The problem here is to hold a protein surface that is neither uniformly greasy nor uniformly charged. The target is a nucleotidyltransferase domain-containing protein from Anaerolineae, a member of a broad class of enzymes that transfer nucleotides onto other molecules. The binder is a 71-residue helical minibinder. No structure or binding outcome below was measured; all came from a structure prediction model, which judged each interface it had predicted.

Target: MTEQLTPSLSNEIVRRIRATAEPEKIILFGSQARGESTANSDLDLFIIINSDLPRYKRAVPFYQALAGLGKAKDIVVYTPAEVAEWQTASCSLVATVLREGQVLYENQS

Starting binder: QSEIERLLVELAEELLAARSEEEALDLLRGAIAEARRRIAQLIPGEIARSIAMQAARDMLESAYKEWKRRQ

A model of the two together, with the target as the first chain:
């Protein structure tokens, strides 16, 4: 059984997400970002993007875009305004992701 | 689902009773973690879990915002 985040898999994840919509950032978080994962760890992805969708629906297109990669995924989507709102709350998911996450993609704007 | 909804109401009520912002944020973090554990136990399938978890996060974060408004 083979499950690892390789540069090839990372690039494919970014490519598929960007084909769906253009985010400001894609950040890997959780055990893989901390270097604590094994080969079979979940992919924890935090996507920063403006969205007109209700919060509970925002991740659905990205789950669909990443179907078939053979990894369990946890995808969280926040708008830049929501990131700004939560980034100084030290116990928040946002603050933790910004502090400990590994940026896989950042839009240059 | 009824069990998850009851849990979320209970967690939100506990958060609204916080006596400081530090306590409210700690309760928010703990509530989200507990909701995630319970949703993982009760809901199969990653998309359904994601929908449930985002709804739970929205409700719990709204409770924190309401707590803050009351201060």
């Amino acid at each position: 059984m083979t499950e690892q985040l390789t540069p090839s898999l990372s690039n494919e994840i970014v490519r598929r997400i960007r084909a769906t919509a253009e985010p400001e950032k894609i950040i890997l978080f959780g055990s893989q970002a901390r270097g604590e994962s094994t080969a079979n760890s979940d992919l924890d992805l935090f996507i920063i993007i403006n969205s007109d969708l209700p919060r509970y629906k925002r991740a659905v297109p990205f789950y669909q875009a990443l179907a078939g990669l053979g990894k369990a995924k946890d995808i969280v989507v926040y708008t830049p305004a929501e990131v700004a709102e939560w980034q100084t709350a030290s116990c928040s998911l946002v603050a933790t992701v910004l502090r400990e996450g590994q940026v896989l993609y950042e839009n240059q704007s | 689902q009824s069990e998850i909804e009851r849990l979320l109401v209970e967690l939100a009520e506990e958060l609204l009773a916080a006596r400081s912002e530090e306590e409210a944020l700690d309760l928010l973090r703990g509530a989200i973690a507990e909701a995630r554990r319970r949703i993982a136990q009760l809901i199969p399938g990653e998309i359904a879990r994601s929908i449930a978890m985002q709804a739970a996060r929205d409700m719990l974060e709204s409770a924190y915002k309401e707590w803050k408004r009351r201060q």

The target site combines a helix carrying R55, Y56, V60 and Y63, a strand running from K73 through D74 to Y78, and a further patch around W86 and C91. Aromatic rings therefore lie close to both positive and negative charges, and a binder side chain must often satisfy a ring and a charge together. The starting binder met this surface with its second and third helices, and it served as the first incumbent.

The first variant carried E61K, on helix 3, and its predicted affinity was lower than the incumbent's. Binder E61 had formed a salt bridge with target R55, hydrogen-bonded to target Y78 and packed against target W86. The model could not place the lysine with confidence. A likely reason is charge: lysine is positive, like R55, so an attraction became a repulsion. The incumbent stayed.

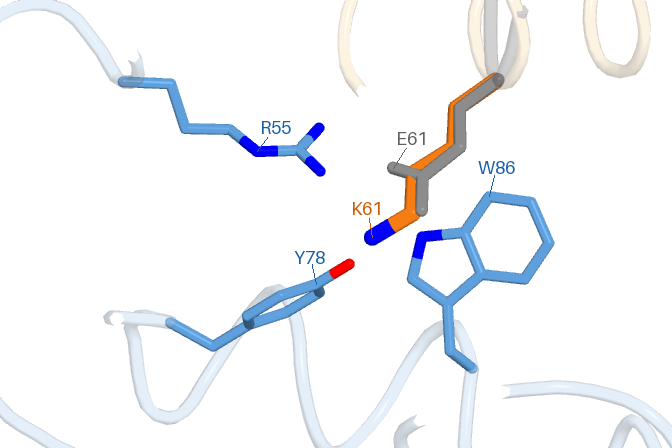
E61K near target R55, Y78 and W86, with the old side chain in gray, the new one in orange, the target's residues in blue, and the variant laid onto the earlier design's pose. Each close-up shows one of several predicted models, with close polar atoms joined by dashes; the text counts only contacts that most of the models share.

Next came I51V, also on helix 3, and it was predicted to be harmless, with affinity essentially unchanged. Binder I51 had packed against target Y56 and V60; the slightly smaller valine only grazed both. The loss of contact without a loss in the prediction suggests that this packing counted for little in the starting design. With no gain to carry forward, the incumbent kept its isoleucine.

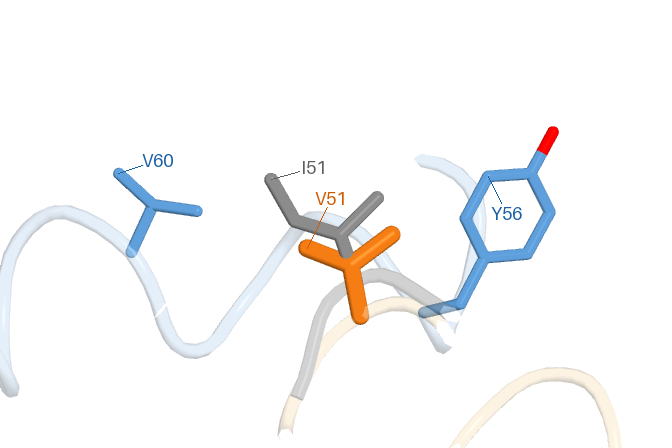
I51V beside target Y56 and V60.

The edit Q54I, one turn or so along helix 3, was predicted to be harmful. Binder Q54 had lain against target R55 and Y56, whereas the isoleucine had no reliable placement. Glutamine is polar and isoleucine is not, so the new side chain was probably a poorer neighbor for the charged R55. The incumbent was retained.

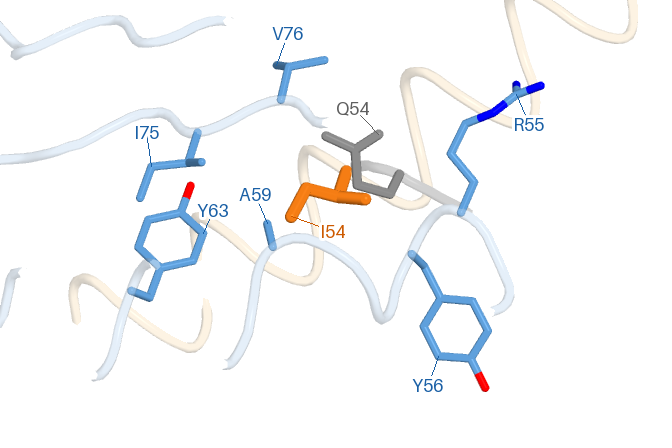
Q54I among target R55, Y56, A59, Y63, I75 and V76.

One variant combined R36H + R57M + K65Y, and its predicted affinity was lower. Three contacts were at stake: binder R36 on helix 2 had a salt bridge with target D74, binder R57 packed on target Y78, and binder K65 paired with target E85 while packing on target W86. None of the replacements was confidently placed. The edits removed positive charge near two target acids, which may have contributed, but the trio cannot be divided into separate effects. It was set aside.

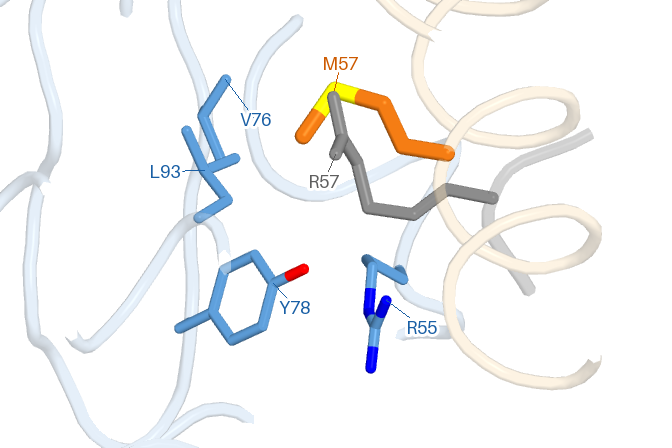
R57M, from the triple variant, near target R55, V76, Y78 and L93.

The edit I47A, on helix 3, was then tried alone, and it too lowered predicted affinity. Binder I47 had made only slight contact with target Y63, and the alanine had no dependable pose. Alanine offers much less hydrophobic surface to a tyrosine ring, which fits the direction of the result, though so light a contact does not fully explain it. The incumbent again remained.

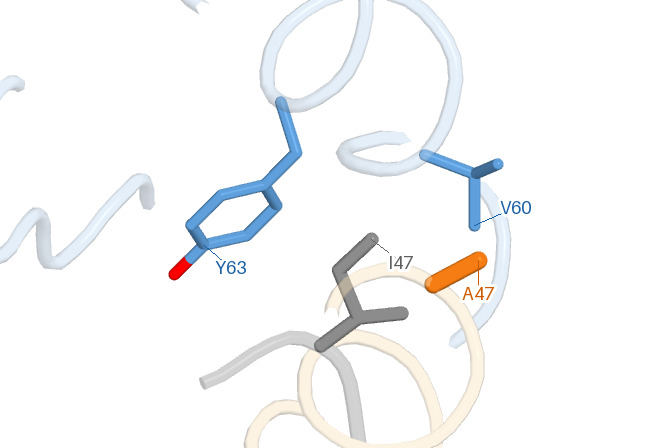
I47A near target V60 and Y63.

On helix 2, L25A was predicted to be helpful, and by a large margin. Binder L25 had packed on target A89; the alanine made only marginal contact with target C91. The changes elsewhere were more telling. Binder L28 moved from target W86 to C91, binder R57 moved from target Y78 to L93, and binder Q54 gained a hydrogen bond to target Y78, while binder I51 lost its packing on target V60. Perhaps the smaller side chain let the helices settle differently against the target. This variant became the incumbent.

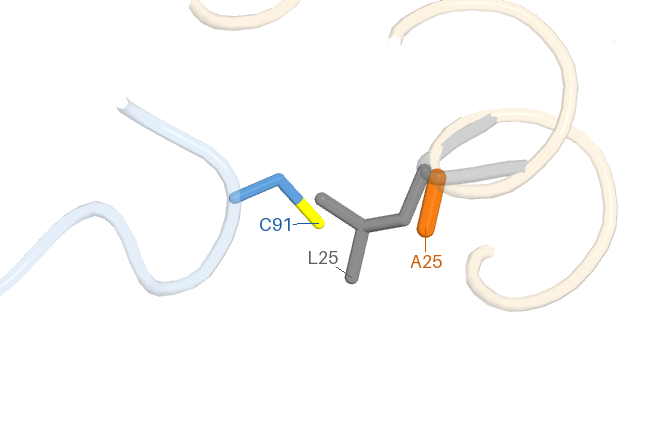
L25A near target C91, with the old binder laid onto the new pose.

The next variant, A25L + M53R + S62M, had a much lower predicted affinity. A25L restored the leucine just removed, while M53 had no steady target contact and S62 only brushed target W86. None of the three new side chains was placed with confidence. Restoring bulk at position 25 is consistent with the loss, but the other two edits may share the blame. Alanine stayed at 25.

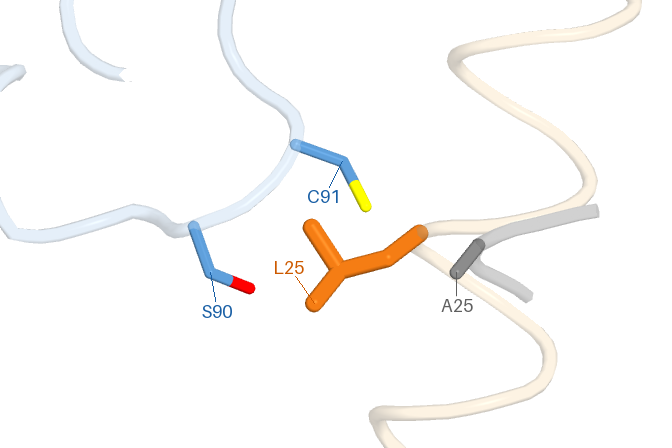
A25L, from the triple variant, near target S90 and C91.

M53L, made alone on helix 3, was predicted to be strongly harmful. This is a puzzle, because binder M53 had no steady contact with the target to lose. The leucine just reached target D74, and binder I47 even gained packing on target V60. The listed contacts do not explain the drop, and it is better to say so than to invent a cause. The methionine was kept.

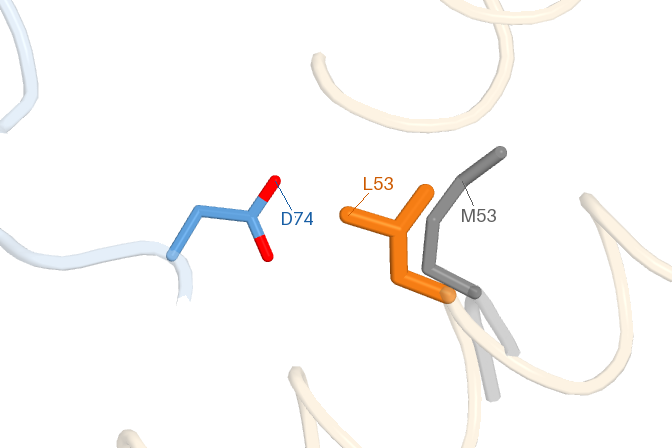
M53L near target D74.

In R57K, a positive residue replaced another on helix 3, yet predicted affinity was much lower. Binder R57 was packing on target L93 in this incumbent, and the lysine found no confident position there. Since the charge was preserved, charge alone evidently did not suffice; arginine's larger, flatter end group may simply have offered more surface for packing. The arginine stayed.

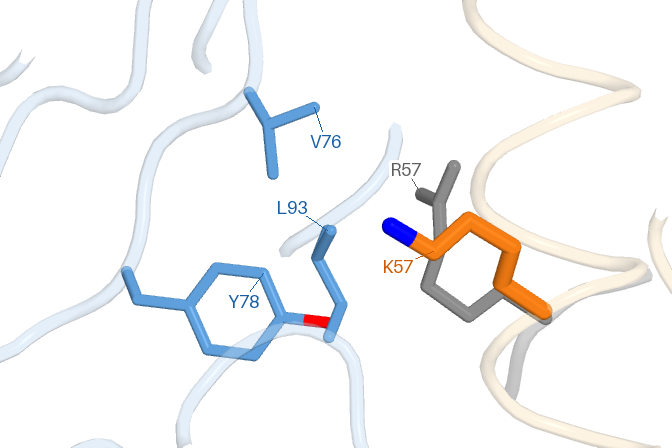
R57K near target V76, Y78 and L93, with the variant laid onto the earlier design's pose.

A variant with R36E + I47S + R57Y also fell far below the incumbent in predicted affinity. It disturbed the salt bridge from binder R36 to target D74, the packing of binder I47 on target Y63, and that of binder R57 on target L93. No replacement had a trustworthy pose. R36E put a negative charge near the negative D74, a plausible source of repulsion, but the three effects were not separated. The variant was dropped.

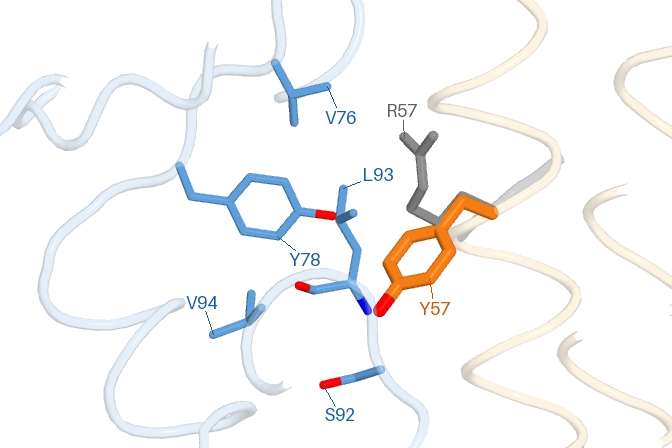
R57Y, from the triple variant, near target V76, Y78, S92, L93 and V94, with the variant laid onto the earlier design's pose.

L28W + I47F + E61N was likewise predicted to be very harmful. In the incumbent, binder L28 packed on target C91 and I47 on target Y63, while E61 lay against target W86 and S92 and hydrogen-bonded to the backbone of target L93. The model was unsure of all three new side chains. Two edits added aromatic bulk and the third removed a negative charge; any of these could have hurt, and the variant does not show which did. The incumbent was unchanged.

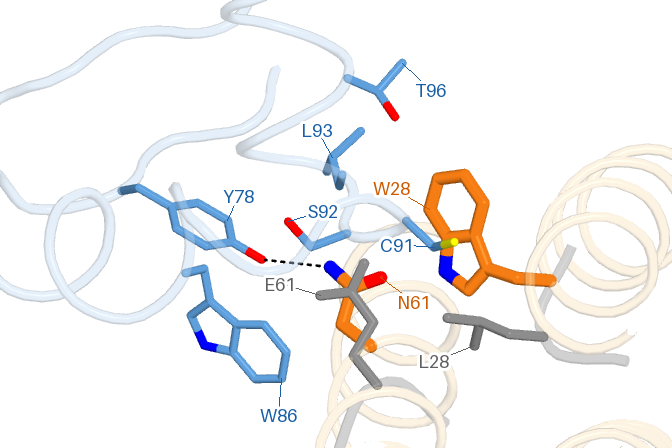
E61N and L28W, from the triple variant, near target Y78, W86, C91, S92, L93 and T96.

With E46F, on helix 3, the prediction was again much lower affinity. Binder E46 had done two jobs: it packed on target Y63, and it reached target K73 through both a salt bridge and a hydrogen bond to that residue's backbone. Phenylalanine kept the first and lost the second, and binder Q54 also lost its hydrogen bond to target Y78. The neutral ring could not replace a negative charge facing a lysine, which probably explains much of the cost. Glutamate was retained.

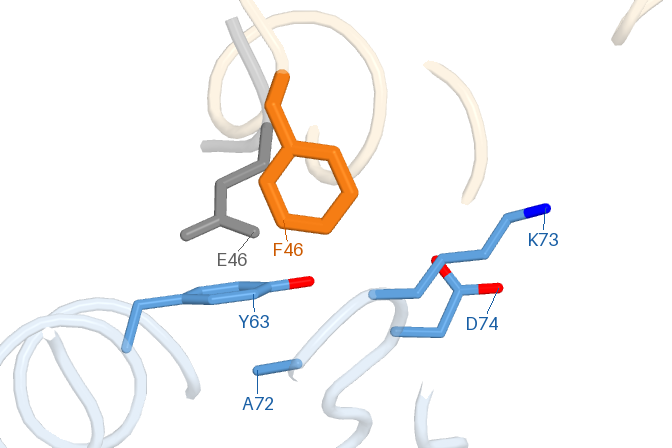
E46F near target Y63, A72, K73 and D74.

R36K gave about the same predicted affinity as the incumbent. The binder's lysine formed the same kind of salt bridge with target D74 as the arginine had. Both side chains are long and positively charged, so either could apparently answer this aspartate. The edit was not carried forward at this point, and the incumbent still had R36.

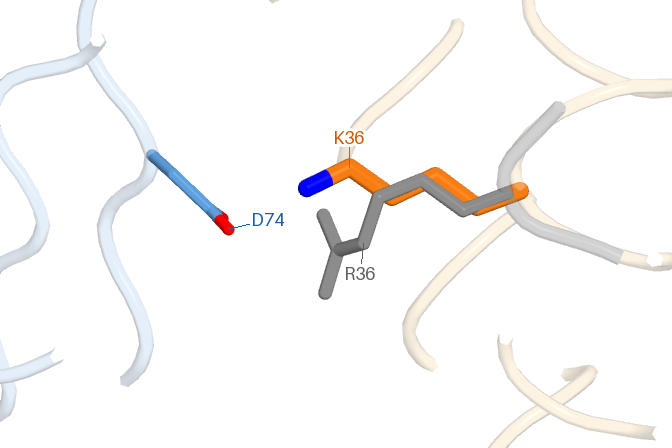
R36K near target D74.

The variant I51L + R57M + E61L was predicted to bind far less tightly. Binder I51 had packed on target Y56, R57 on target L93, and E61 on target W86 and S92 with its hydrogen bond to the backbone of L93. All three replacements lacked a confident pose. Two charged side chains had become uncharged, hydrophobic ones, a likely handicap on so mixed a surface, though the share of each edit is unknown. The incumbent held.

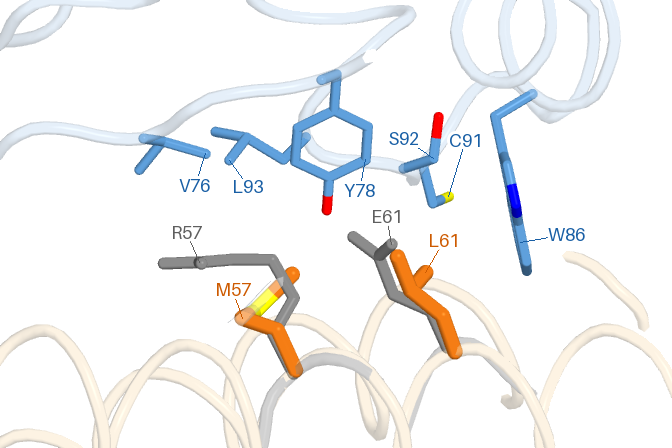
E61L and R57M, from the triple variant, near target V76, Y78, W86, C91, S92 and L93, with the variant laid onto the earlier design's pose.

L28Q + R36N + E61D also came out with much lower predicted affinity. The affected contacts were the packing of binder L28 on target C91, the R36 salt bridge with target D74, and the several contacts of E61. None of the new residues was securely placed. E61D kept the negative charge but shortened the side chain, while R36N discarded a positive charge; either could matter, and the combination leaves the question open. It was not adopted.

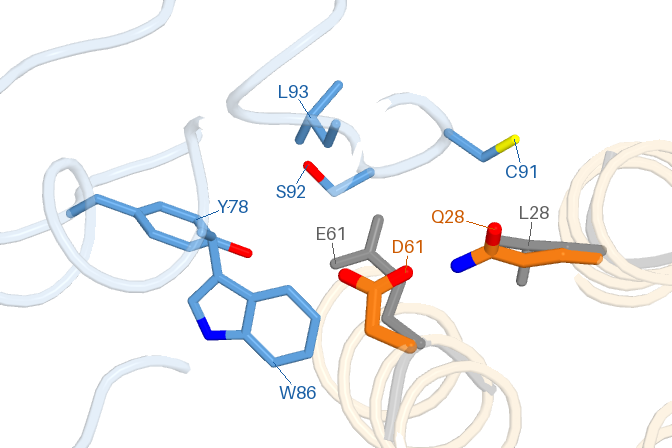
E61D and L28Q, from the triple variant, near target Y78, W86, C91, S92 and L93, with the variant laid onto the earlier design's pose.

R36K + I51M + D58E was predicted to be helpful, a plain improvement, and it became the incumbent. Binder K36 kept the salt bridge with target D74. M51 packed on target V60 as well as Y56, and E58 packed on target R55, where D58 had made a salt bridge. Nearby, binder E61 regained a salt bridge with R55, while Q54 gained packing on target V76 but lost its contact with R55 and its hydrogen bond to Y78. R36K had been neutral by itself in the previous incumbent, so the gain more likely came from I51M, D58E or both. Their longer side chains may have helped, but the two were never separated.

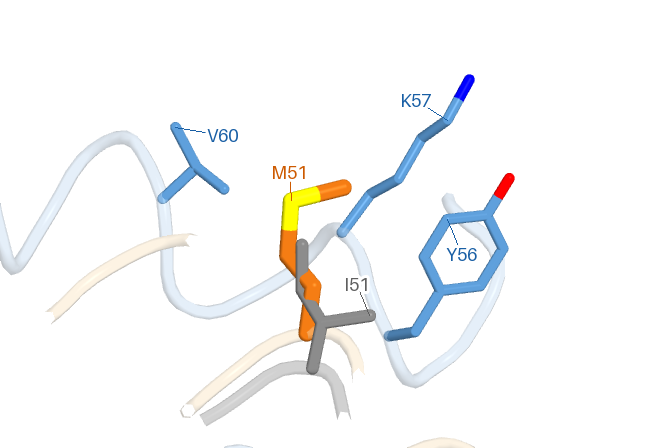
I51M, from the triple variant, near target Y56, K57 and V60.

Against this new incumbent, Q54N lowered predicted affinity. Binder Q54 had packed on target Y56 and V76; asparagine kept the contact with Y56 and lost the one with V76. The two residues carry the same amide group, but asparagine is shorter, so reach is the likely difference. Glutamine remained.

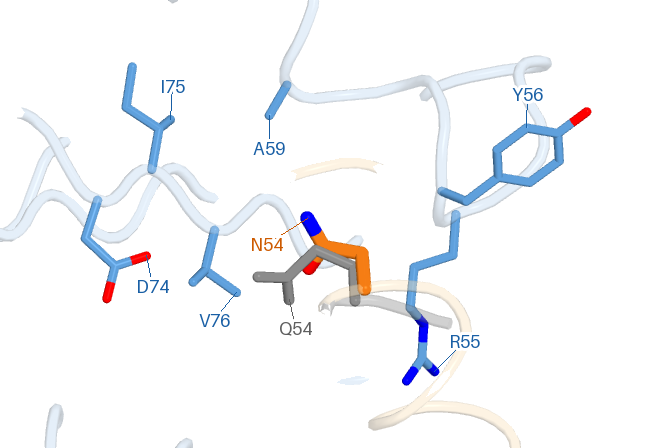
Q54N near target R55, Y56, A59, D74, I75 and V76.

S50N, in the middle of helix 3, was predicted to be helpful and became the next incumbent. Binder S50 had simply packed on target Y63. The asparagine kept that packing and added hydrogen bonds to target Y63, to D74 and to the backbone of I75. Its larger polar side chain probably suited a spot with several polar partners within reach. Binder R29 also gained packing on target C91, and Q54 on R55, while I47 lost its contact with V60.

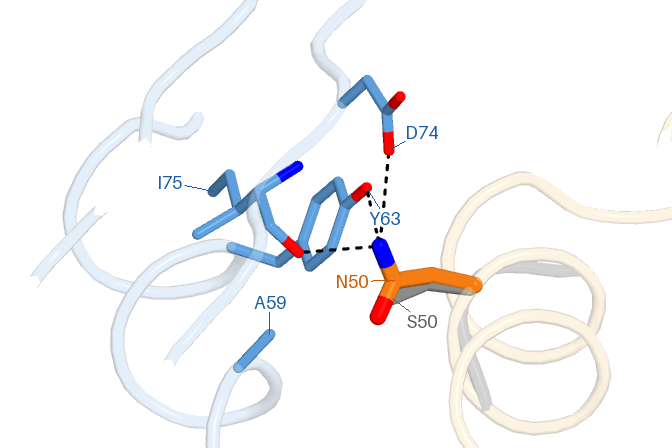
S50N near target A59, Y63, D74 and I75.

In the last variant, E61F, predicted affinity was much lower. Binder E61 had been bonded to target R55 and Y78 while packing on W86. Phenylalanine packed on target W86, C91 and S92, but gave up both polar links, and the whole pose shifted. Binder K36 turned to target D42 and D44, and binder A25, R29 and M51 lost contacts. Losing the negative charge opposite R55 is a reasonable explanation. The S50N variant therefore remained the incumbent and finished as the best design overall, with predicted affinity far above that of the starting binder.

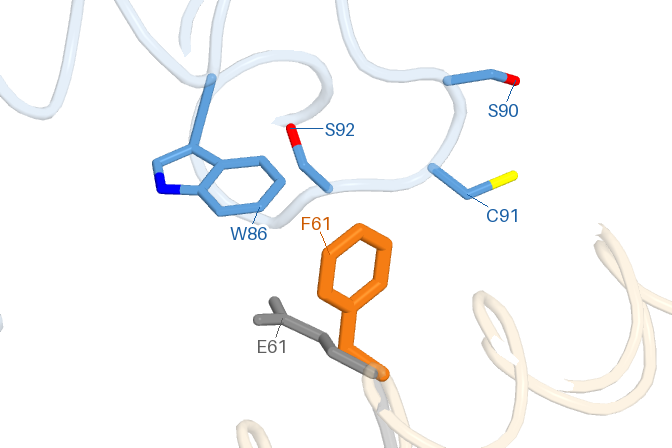
E61F near target W86, S90, C91 and S92, with the old binder laid onto the new pose.

Final binder: QSEIERLLVELAEELLAARSEEEAADLLRGAIAEAKRRIAQLIPGEIARNMAMQAAREMLESAYKEWKRRQ

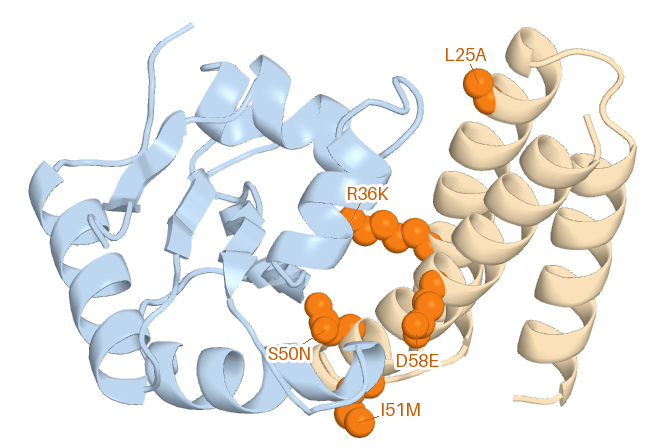
The whole final complex, with the target in pale blue, the binder in pale orange, and the side chains that differ from the start shown as orange spheres.

Taken together, the predictions favor a binder whose third helix carries most of the interface and mixes charge with packing. At 61 they favor glutamate, which can serve target R55, Y78 and W86 together; lysine and phenylalanine each failed alone, while asparagine, leucine and aspartate appeared only in losing combinations. At 46 they favor glutamate for target K73 and Y63, and at 50 asparagine for its hydrogen bonds around Y63, D74 and I75. Position 54 seems to need both the polarity and the length of glutamine, since isoleucine and asparagine were each worse. At 57, arginine is favored over lysine, and the evidence against methionine and tyrosine comes only from combinations.

Position 36 needs a long positive side chain facing target D74, and lysine and arginine looked interchangeable. Position 47 favors isoleucine over alanine. At 51, valine was tolerated and methionine came with a gain, as did glutamate at 58, but those two gains remain entangled. On helix 2, small alanine is favored at 25, near target C91. Leucine at 28 was challenged only in combinations, so its case is weaker. Methionine at 53 is best left alone, even though the contacts do not say why.

What the predictions advise against is trading a charged side chain for a greasy or oppositely charged one where it faces a charged partner on the target, even when the replacement can still pack against a nearby ring.